# Nanobody side chains at the surface of a CDI immunity protein

The target is a CDI immunity protein domain-containing protein from Bacillales.

Target sequence: MDNEIYYVKDTQEKVKNMEAYYNTLGYGYFLEALNEFKNGKGFGIGYTSCYFATECTPNDEEYFGDTGVNFTTTPPVTGTEVHSIVDYKVFFEYLLKIAQEYLSIFPEDKLIVEGDLAQIKKRLGIEIRK

Starting nanobody (both chains are numbered sequentially): QVQLVESGGGSVQPGGSLRLSCVVSGYTLSLFDPGWFRQVPGKGLEWVSGIDNFGDGIYYADSVKGRFTISQDNAKNTVYLQMNSLKPEDTAMYYCAARPVVYTPRGSQDYWGKGTQVTVSS

Predicted starting complex, target first:
């Protein structure tokens, strides 16, 4: 089994791959993903997923350092895994954007979404203006 | 408890056919991505075929494409592998495996059966 990992280096490509993850997630799985994120866990659907650096140790094959969020895409049979690692600030700022889009459609979930976002922000140690 | 139980293995001559079954209990099969793997003693595990229930896709390893067919019957909670035109190199222990369609990449577990032996020889 010839599984090589390709780590994306271009910043714009990383962001596009993160955006593709959320496009696959859609609105149907957004709340479940958010709940896992507030508990420090990643969330996967089919062949796309993300996980946090804090879920790995240096001895793990999936280890990618001490910080960040790794967005992965795997082919279904053969070929190379693609890993796009973004820092926590980039991750959270994009998550805020997606949450606003979600709440524009499902405003009844405002308390749940805002509560989860607050816990995620605290867990990641993010200081964001305002 | 989620359990996967394979059956349908056995001995067959080259060119013959077998149908493997994997009965899933303790969870709804359509919420998994099921697959078949095989292993020859002393060698690594080889992926054979899988179903992507989220994306509605079916996939095969090149070595079995055109000869093997994976399917599932949700009413019976069962995954099948129809194996036609069998060759001696298909001799292996065959395992059914399943991953939840939605998962936590570091926390969720894959489920595996105990395997069923397929032997292709003259």
């Amino acid at each position: 089994m010839d599984n090589e990992i390709y780590y994306v280096k271009d910043t714009q490509e990383k962001v596009k791959n993160m955006e593709a993850y959320y496009n696959t997630l859609g609105y149907g799985y957004f709340l479940e993903a958010l709940n896992e994120f507030k508990n420090g866990k990643g969330f996967g659907i089919g062949y796309t997923s993300c996980y946090f650096a804090t879920e790995c140790t240096p001895n793990d094959e999936e280890y990618f350092g001490d910080t960040g969020v790794n967005f992965t895409t795997t082919p279904p049979v053969t070929g190379t895994e693609v890993h796009s690692i973004v820092d926590y600030k980039v991750f959270f700022e994009y998550l805020l954007k997606i949450a606003q889009e979600y709440l524009s459609i499902f405003p009844e979930d405002k308390l749940i979404v805002e509560g989860d976002l607050a816990q995620i922000k605290k867990r990641l140690g993010i200081e964001i203006r305002k | 408890q989620v359990q996967l139980v394979e059956s349908g293995g056995g001995s067959v001559q080259p060119g013959g056919s077998l149908r493997l079954s994997c009965v899933v209990s303790g969870y709804t099969l359509s919420l998994f991505d099921p697959g078949w793997f095989r292993q020859v003693p002393g060698k690594g595990l080889e992926w054979v075929s899988g179903i992507d229930n989220f994306g509605d896709g079916i996939y095969y390893a090149d070595s079995v494409k055109g000869r093997f067919t994976i399917s599932q019957d949700n009413a019976k909670n069962t995954v099948y592998l129809q194996m036609n035109s069998l060759k001696p190199e298909d001799t292996a222990m065959y395992y059914c495996a399943a991953r939840p369609v939605v998962y936590t990449p570091r926390g969720s577990q894959d489920y595996w059966g105990k395997g069923t032996q397929v032997t292709v020889s003259s």

All structures and effects on binding described here are computer predictions, not measurements.

## The target's G44–Y47 stretch and its neighbours

The first variant is Y103S+T104S, in CDR3. Binder Y103 lies against target G44, I45 and S49 and hydrogen-bonds to the G44 and G46 backbone, while T104 touches target E36. The modelled interface deteriorates, and no reliable pose emerges. Serine probably cannot cover the surface that the ring did.

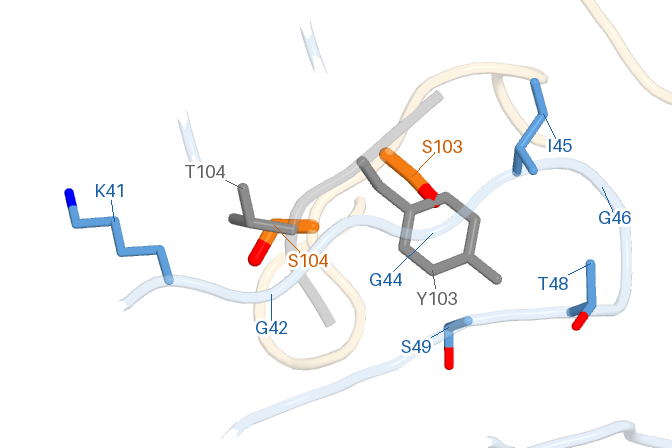
Y103S+T104S near target G44, I45, G46 and S49, with old side chains gray, new ones orange and target residues blue. In every panel, a dashed line is a polar contact in that particular model; only those that persist from model to model count as bonds in the text.

D33L+R99K replaces a CDR1 aspartate that grazes target G46 and a CDR3 arginine that hydrogen-bonds to that glycine's backbone. The modelled interface improves greatly, making this the new parent. L33 rests on target G46 and Y47, which K99 only brushes. Leucine plausibly suits this uncharged patch better than a carboxylate, though either replacement could contribute.

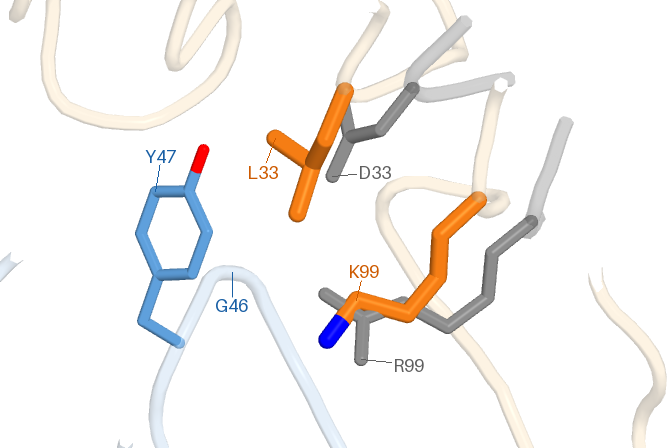
D33L+R99K beside target G46 and Y47.

L33N+D52M+Y59W+V102K spans all the CDRs. In the parent, L33 meets target G46 and Y47, D52 meets Y47, Y59 meets P76, and V102 sits among Y29, F43 and I45. The modelled interface deteriorates sharply, with no dependable pose. One suspect is the lysine, which brings charge to a hydrophobic cluster.

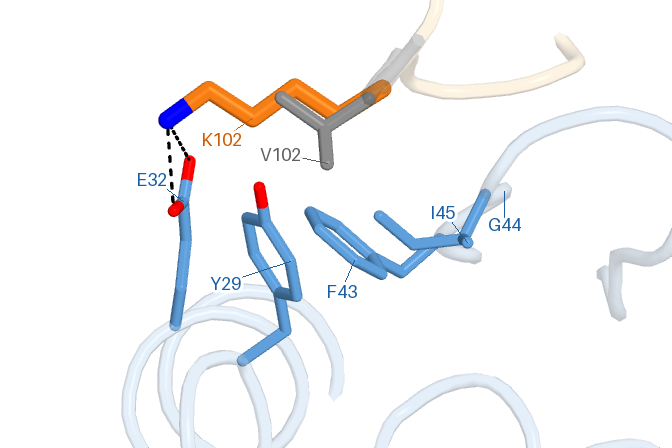
V102K with target Y29, F43 and I45.

With Y59M+T104V, the residues touching target P76 and E36, respectively, are replaced. The modelled interface deteriorates. Both contacts survive and V104 also reaches target K41, although binder F54 leaves target T24. These shifts offer no clear explanation.

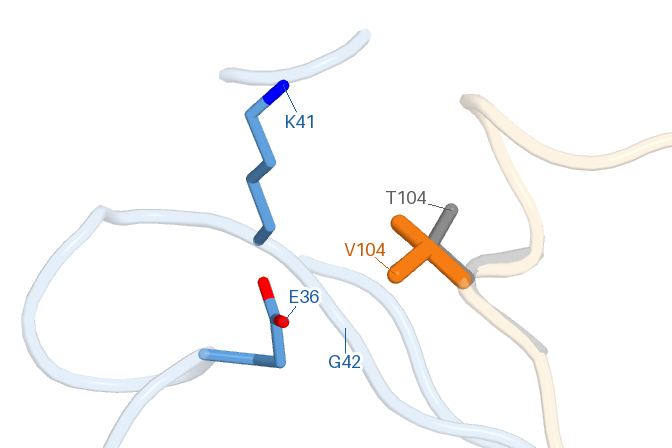
T104V near target E36, K41 and G42.

F54D+Y103L+T104G+P105V replaces F54, which lies on target T24 and I45, and the CDR3 stretch covering target E36, G42–I45 and S49. A large deterioration of the modelled interface follows, and the pose is uncertain. Losing aromatic surface and proline's rigidity together may be too much.

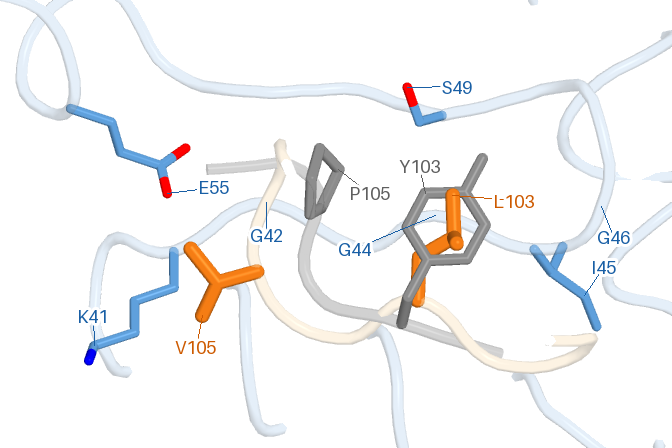
Y103L and P105V with target G42, G44, I45 and S49.

In V101Y+T104L, the outgoing valine pairs its backbone with that of target G46, and the threonine touches target E36. The modelled interface is essentially unchanged, so the parent stays. Y101 keeps the hydrogen bond and adds packing on target Y29, I45 and G46, while L104 still meets E36. Binder F54 loses target T24 and I45, which may cancel the gain.

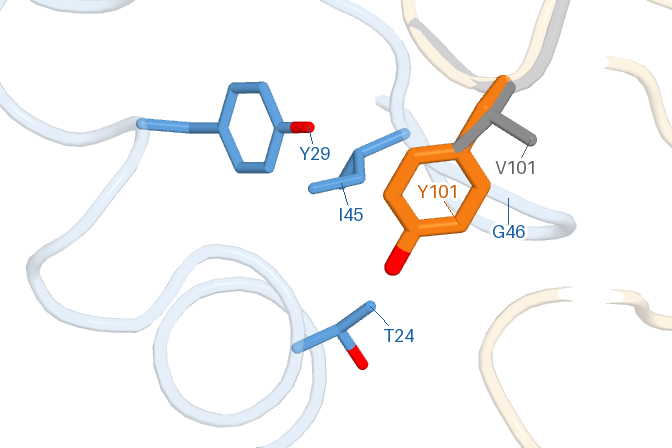
V101Y among target T24, Y29, I45 and G46.

L33F+V102G changes the leucine on target G46 and Y47 and the valine on target Y29, F43 and I45. The modelled interface deteriorates severely, and the binder cannot be placed with confidence. Glycine likely leaves the hydrophobic cluster uncovered and loosens the loop, though the larger ring at 33 could also hurt.

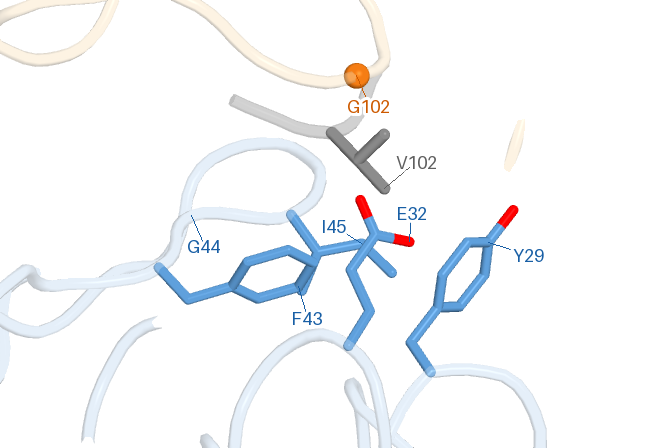
V102G, overlaid on the parent's pose, with target Y29, F43 and I45.

## The CDR3 tip and the surface around target Y51

Next comes D52Q+F54P+Y103V+R106G. The CDR2 residues touch target Y47, T24 and I45, and Y103 covers target G44, I45 and S49. R106 lies along target Y51, E55 and C56, forming salt bridges with D60 and E62. Here the modelled interface deteriorates greatly, with no credible pose. So many large side chains disappear that none can be singled out.

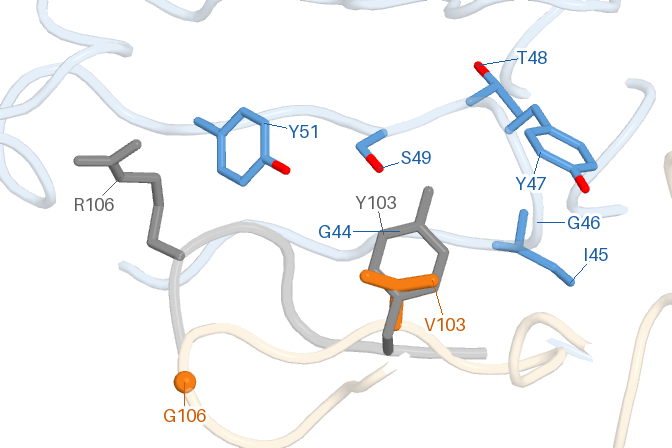
Y103V and R106G with target G44, I45, S49 and Y51.

Y103F+R106I removes the hydroxyl from the tyrosine that hydrogen-bonds to target G46, along with the arginine that pairs with target D60 and E62. The modelled interface improves, and both replacements are carried forward. F103 loses the G46 bond but retains the ring packing and the backbone bond to target G44. I106 sits against target Y51, E55, C56 and E62. Exposed salt bridges often gain little over contact with water, so compact nonpolar packing may be worth more here.

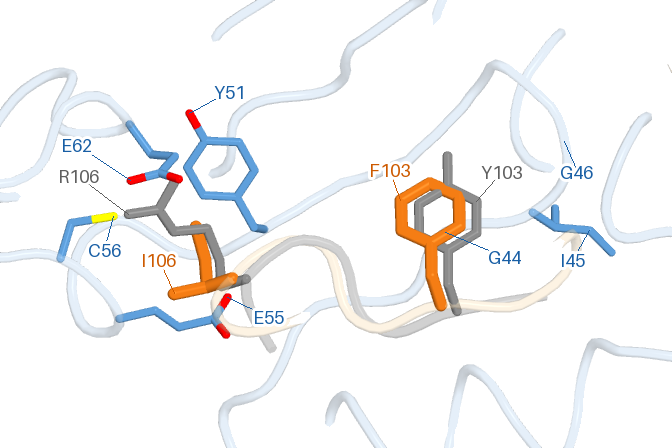
Y103F+R106I with target G44, I45, Y51, E55, C56 and E62.

D52N+P105L alters the aspartate against target Y47 and the proline nestled on target G42, F43, S49 and Y51. The modelled interface deteriorates markedly. N52 still touches Y47, but L105 shifts toward target Y51, E55 and E62, and binder I106 loses Y51, E55 and C56. Leucine appears to displace its neighbour, suggesting that proline keeps the tip in register.

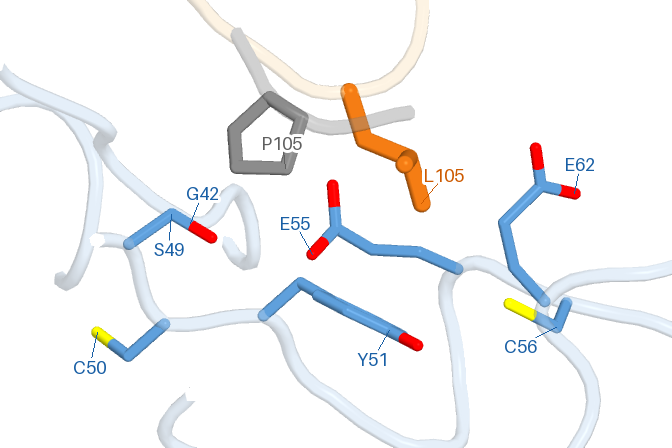
P105L near target G42, S49, Y51, E55 and E62.

Y59I+P105L pairs the same proline replacement with a change to the tyrosine on target P76. The result is a large deterioration of the modelled interface, without a trustworthy pose. The shared P105L is the likelier cause, although it is never tested alone.

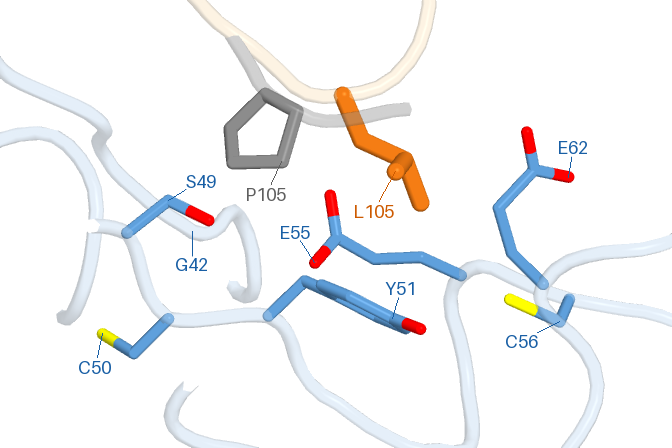
P105L with target S49, Y51, C56 and E62.

Y59G+I106L removes the ring on target P76 and swaps the isoleucine on target Y51, E55, C56 and E62 for its isomer. The modelled interface deteriorates. G59 makes no lasting contact and L106 misses C56, while binder F54 loses target T24 and V102 loses target I45. Isoleucine's branching may fit better, but the missing tyrosine confounds the comparison.

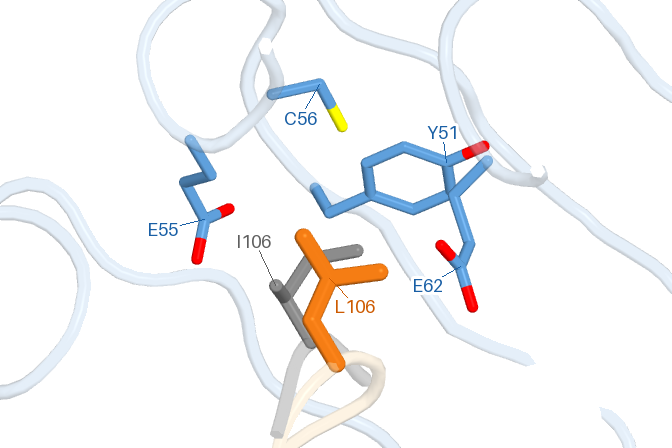
I106L against target Y51, E55, C56 and E62.

In I51D+I106A, binder I51 only skims target Y47, while I106 occupies the patch around target Y51 and C56. The modelled interface deteriorates heavily, and no pose is convincing. Alanine is probably too short for the patch. Position 51 also usually faces into a nanobody's core, where aspartate could disturb CDR2.

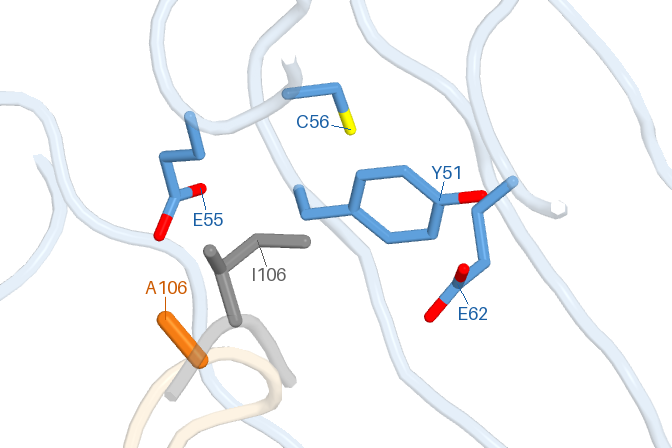
I106A with target Y51, E55, C56 and E62.

F103W+P105R enlarges both the ring on target G44, I45 and S49 and the residue on target G42, F43, S49 and Y51. Overall, the modelled interface deteriorates steeply. W103 gains a hydrogen bond to target G46 but loses I45. R105 bonds to the target's E55 backbone and forms salt bridges with D60 and E62, while binder I106 loses Y51, E55 and C56. The polar gains apparently cannot repay the lost packing.

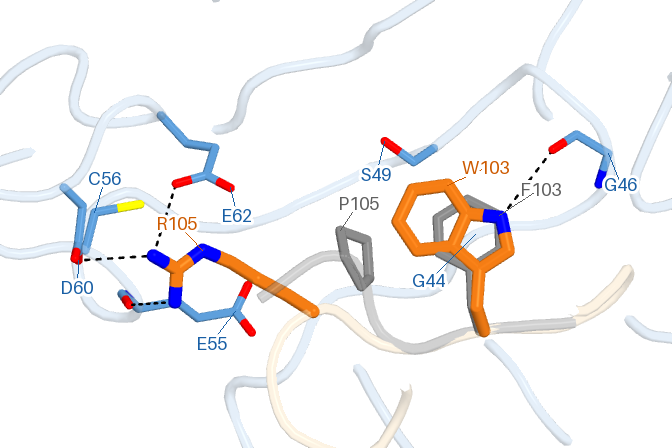
F103W+P105R near target G44, G46, E55, D60 and E62.

## CDR1, CDR2 and the edges of the site

L33H+Y59R+T104Y+P105F replaces L33 on target G46 and Y47, Y59 on P76, T104 lightly touching E36 and G42, and P105 beside F43 and Y51. The modelled interface deteriorates greatly, leaving the pose unresolved. Bulky rings may crowd the CDR3 tip, though the other replacements could matter as much.

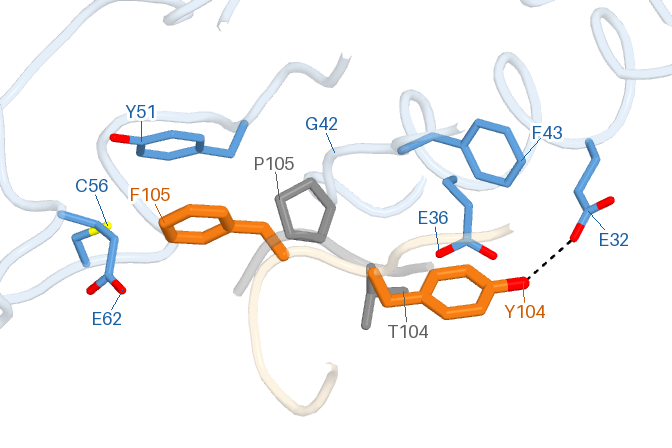
P105F and T104Y with target E36, G42, F43 and Y51.

Of the binder residues changed in F32L+F54L+G55I+D56G, only F54 has steady contacts, with target T24, Y29 and I45. The modelled interface improves, and this variant becomes the parent. L54 keeps only I45, the other new residues stay off the target, and binder P105 gains target G44. The contacts do not account for the result, which might reflect altered loop shapes or the removal of a negative charge near an acidic target.

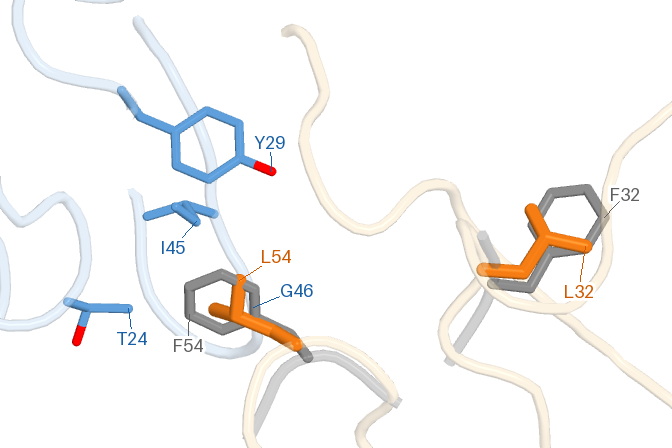
F54L and F32L with target T24, Y29, I45 and G46.

Y59L+V102A+F103E+I106L changes the contact with target P76, along with the CDR3 residues centred on target F43, G44 and Y51, respectively. The modelled interface deteriorates sharply. L59 hardly reaches P76, A102 loses I45 and L106 loses C56. E103 retains only its backbone bond to G44, and binder P105 slips off target G44 and Y51. Backbone pairing seems insufficient without the surrounding nonpolar packing.

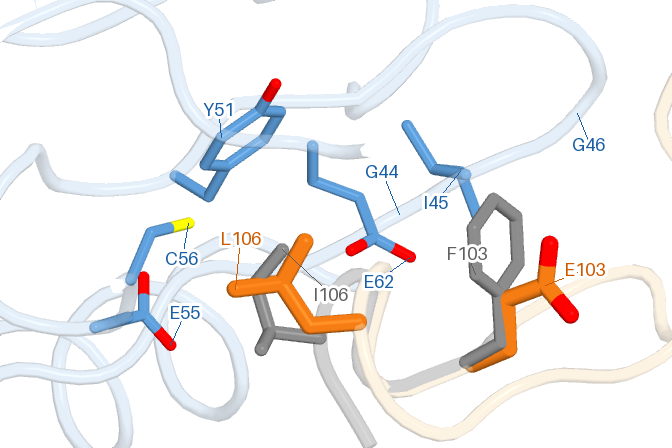
I106L and F103E with target G44, I45, Y51, E55 and C56.

Y59G+G107Y removes the tyrosine on target P76 and adds one where glycine has no stable contact. The modelled interface holds about level, and the parent is kept. G59 is off the target, but Y107 reaches target K41. Binder W47 picks up target V77, and K99 engages target G46 and Y47 as D52 leaves Y47. Either Y59 is dispensable or these gains compensate for it.

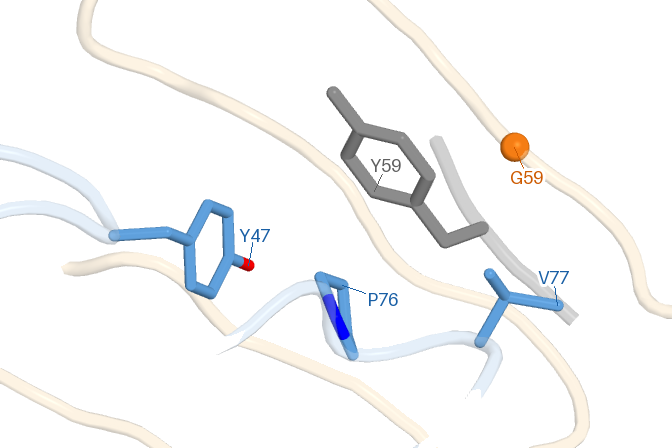
Y59G near target Y47, P76 and V77.

## The complete interface

The best design carries F32L+D33L+F54L+G55I+D56G+R99K+Y103F+R106I. Its modelled interface is greatly improved over the start, though predicted with only moderate confidence.

Final sequence: QVQLVESGGGSVQPGGSLRLSCVVSGYTLSLLLPGWFRQVPGKGLEWVSGIDNLIGGIYYADSVKGRFTISQDNAKNTVYLQMNSLKPEDTAMYYCAAKPVVFTPIGSQDYWGKGTQVTVSS

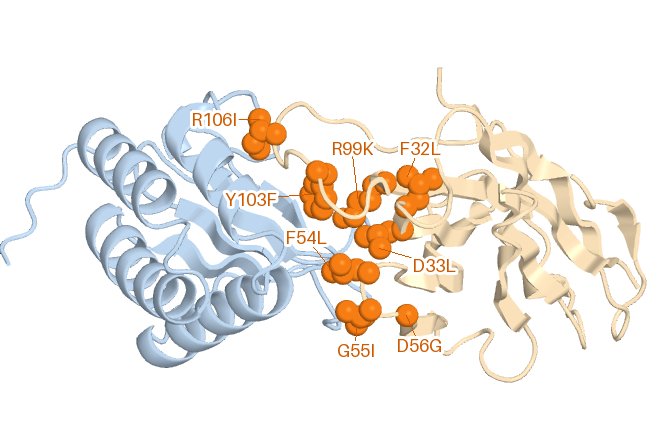
The final complex, with the target pale blue, the binder pale orange and side chains that differ from the start as orange spheres.

The predictions favor a CDR3 that pairs its backbone at 101 and 103 with target G46 and G44, surrounded by well-fitted nonpolar side chains. That means valine at 102 for target Y29, F43 and I45, and phenylalanine at 103 over G44, I45 and S49. Proline suits 105, as every variant replacing it deteriorates greatly, and isoleucine suits 106, against target Y51 and C56. Outside CDR3, the favored design places L33 on target G46 and Y47, and L54 on target I45. Binder positions 59, 101 and 104 appear more tolerant.

Because replacements always come in groups, these individual preferences are inferences. The predictions argue against shrinking or charging 102 or 103, shortening 106 to alanine or glycine, and trading the packing of the CDR3 tip for salt bridges to target D60 and E62.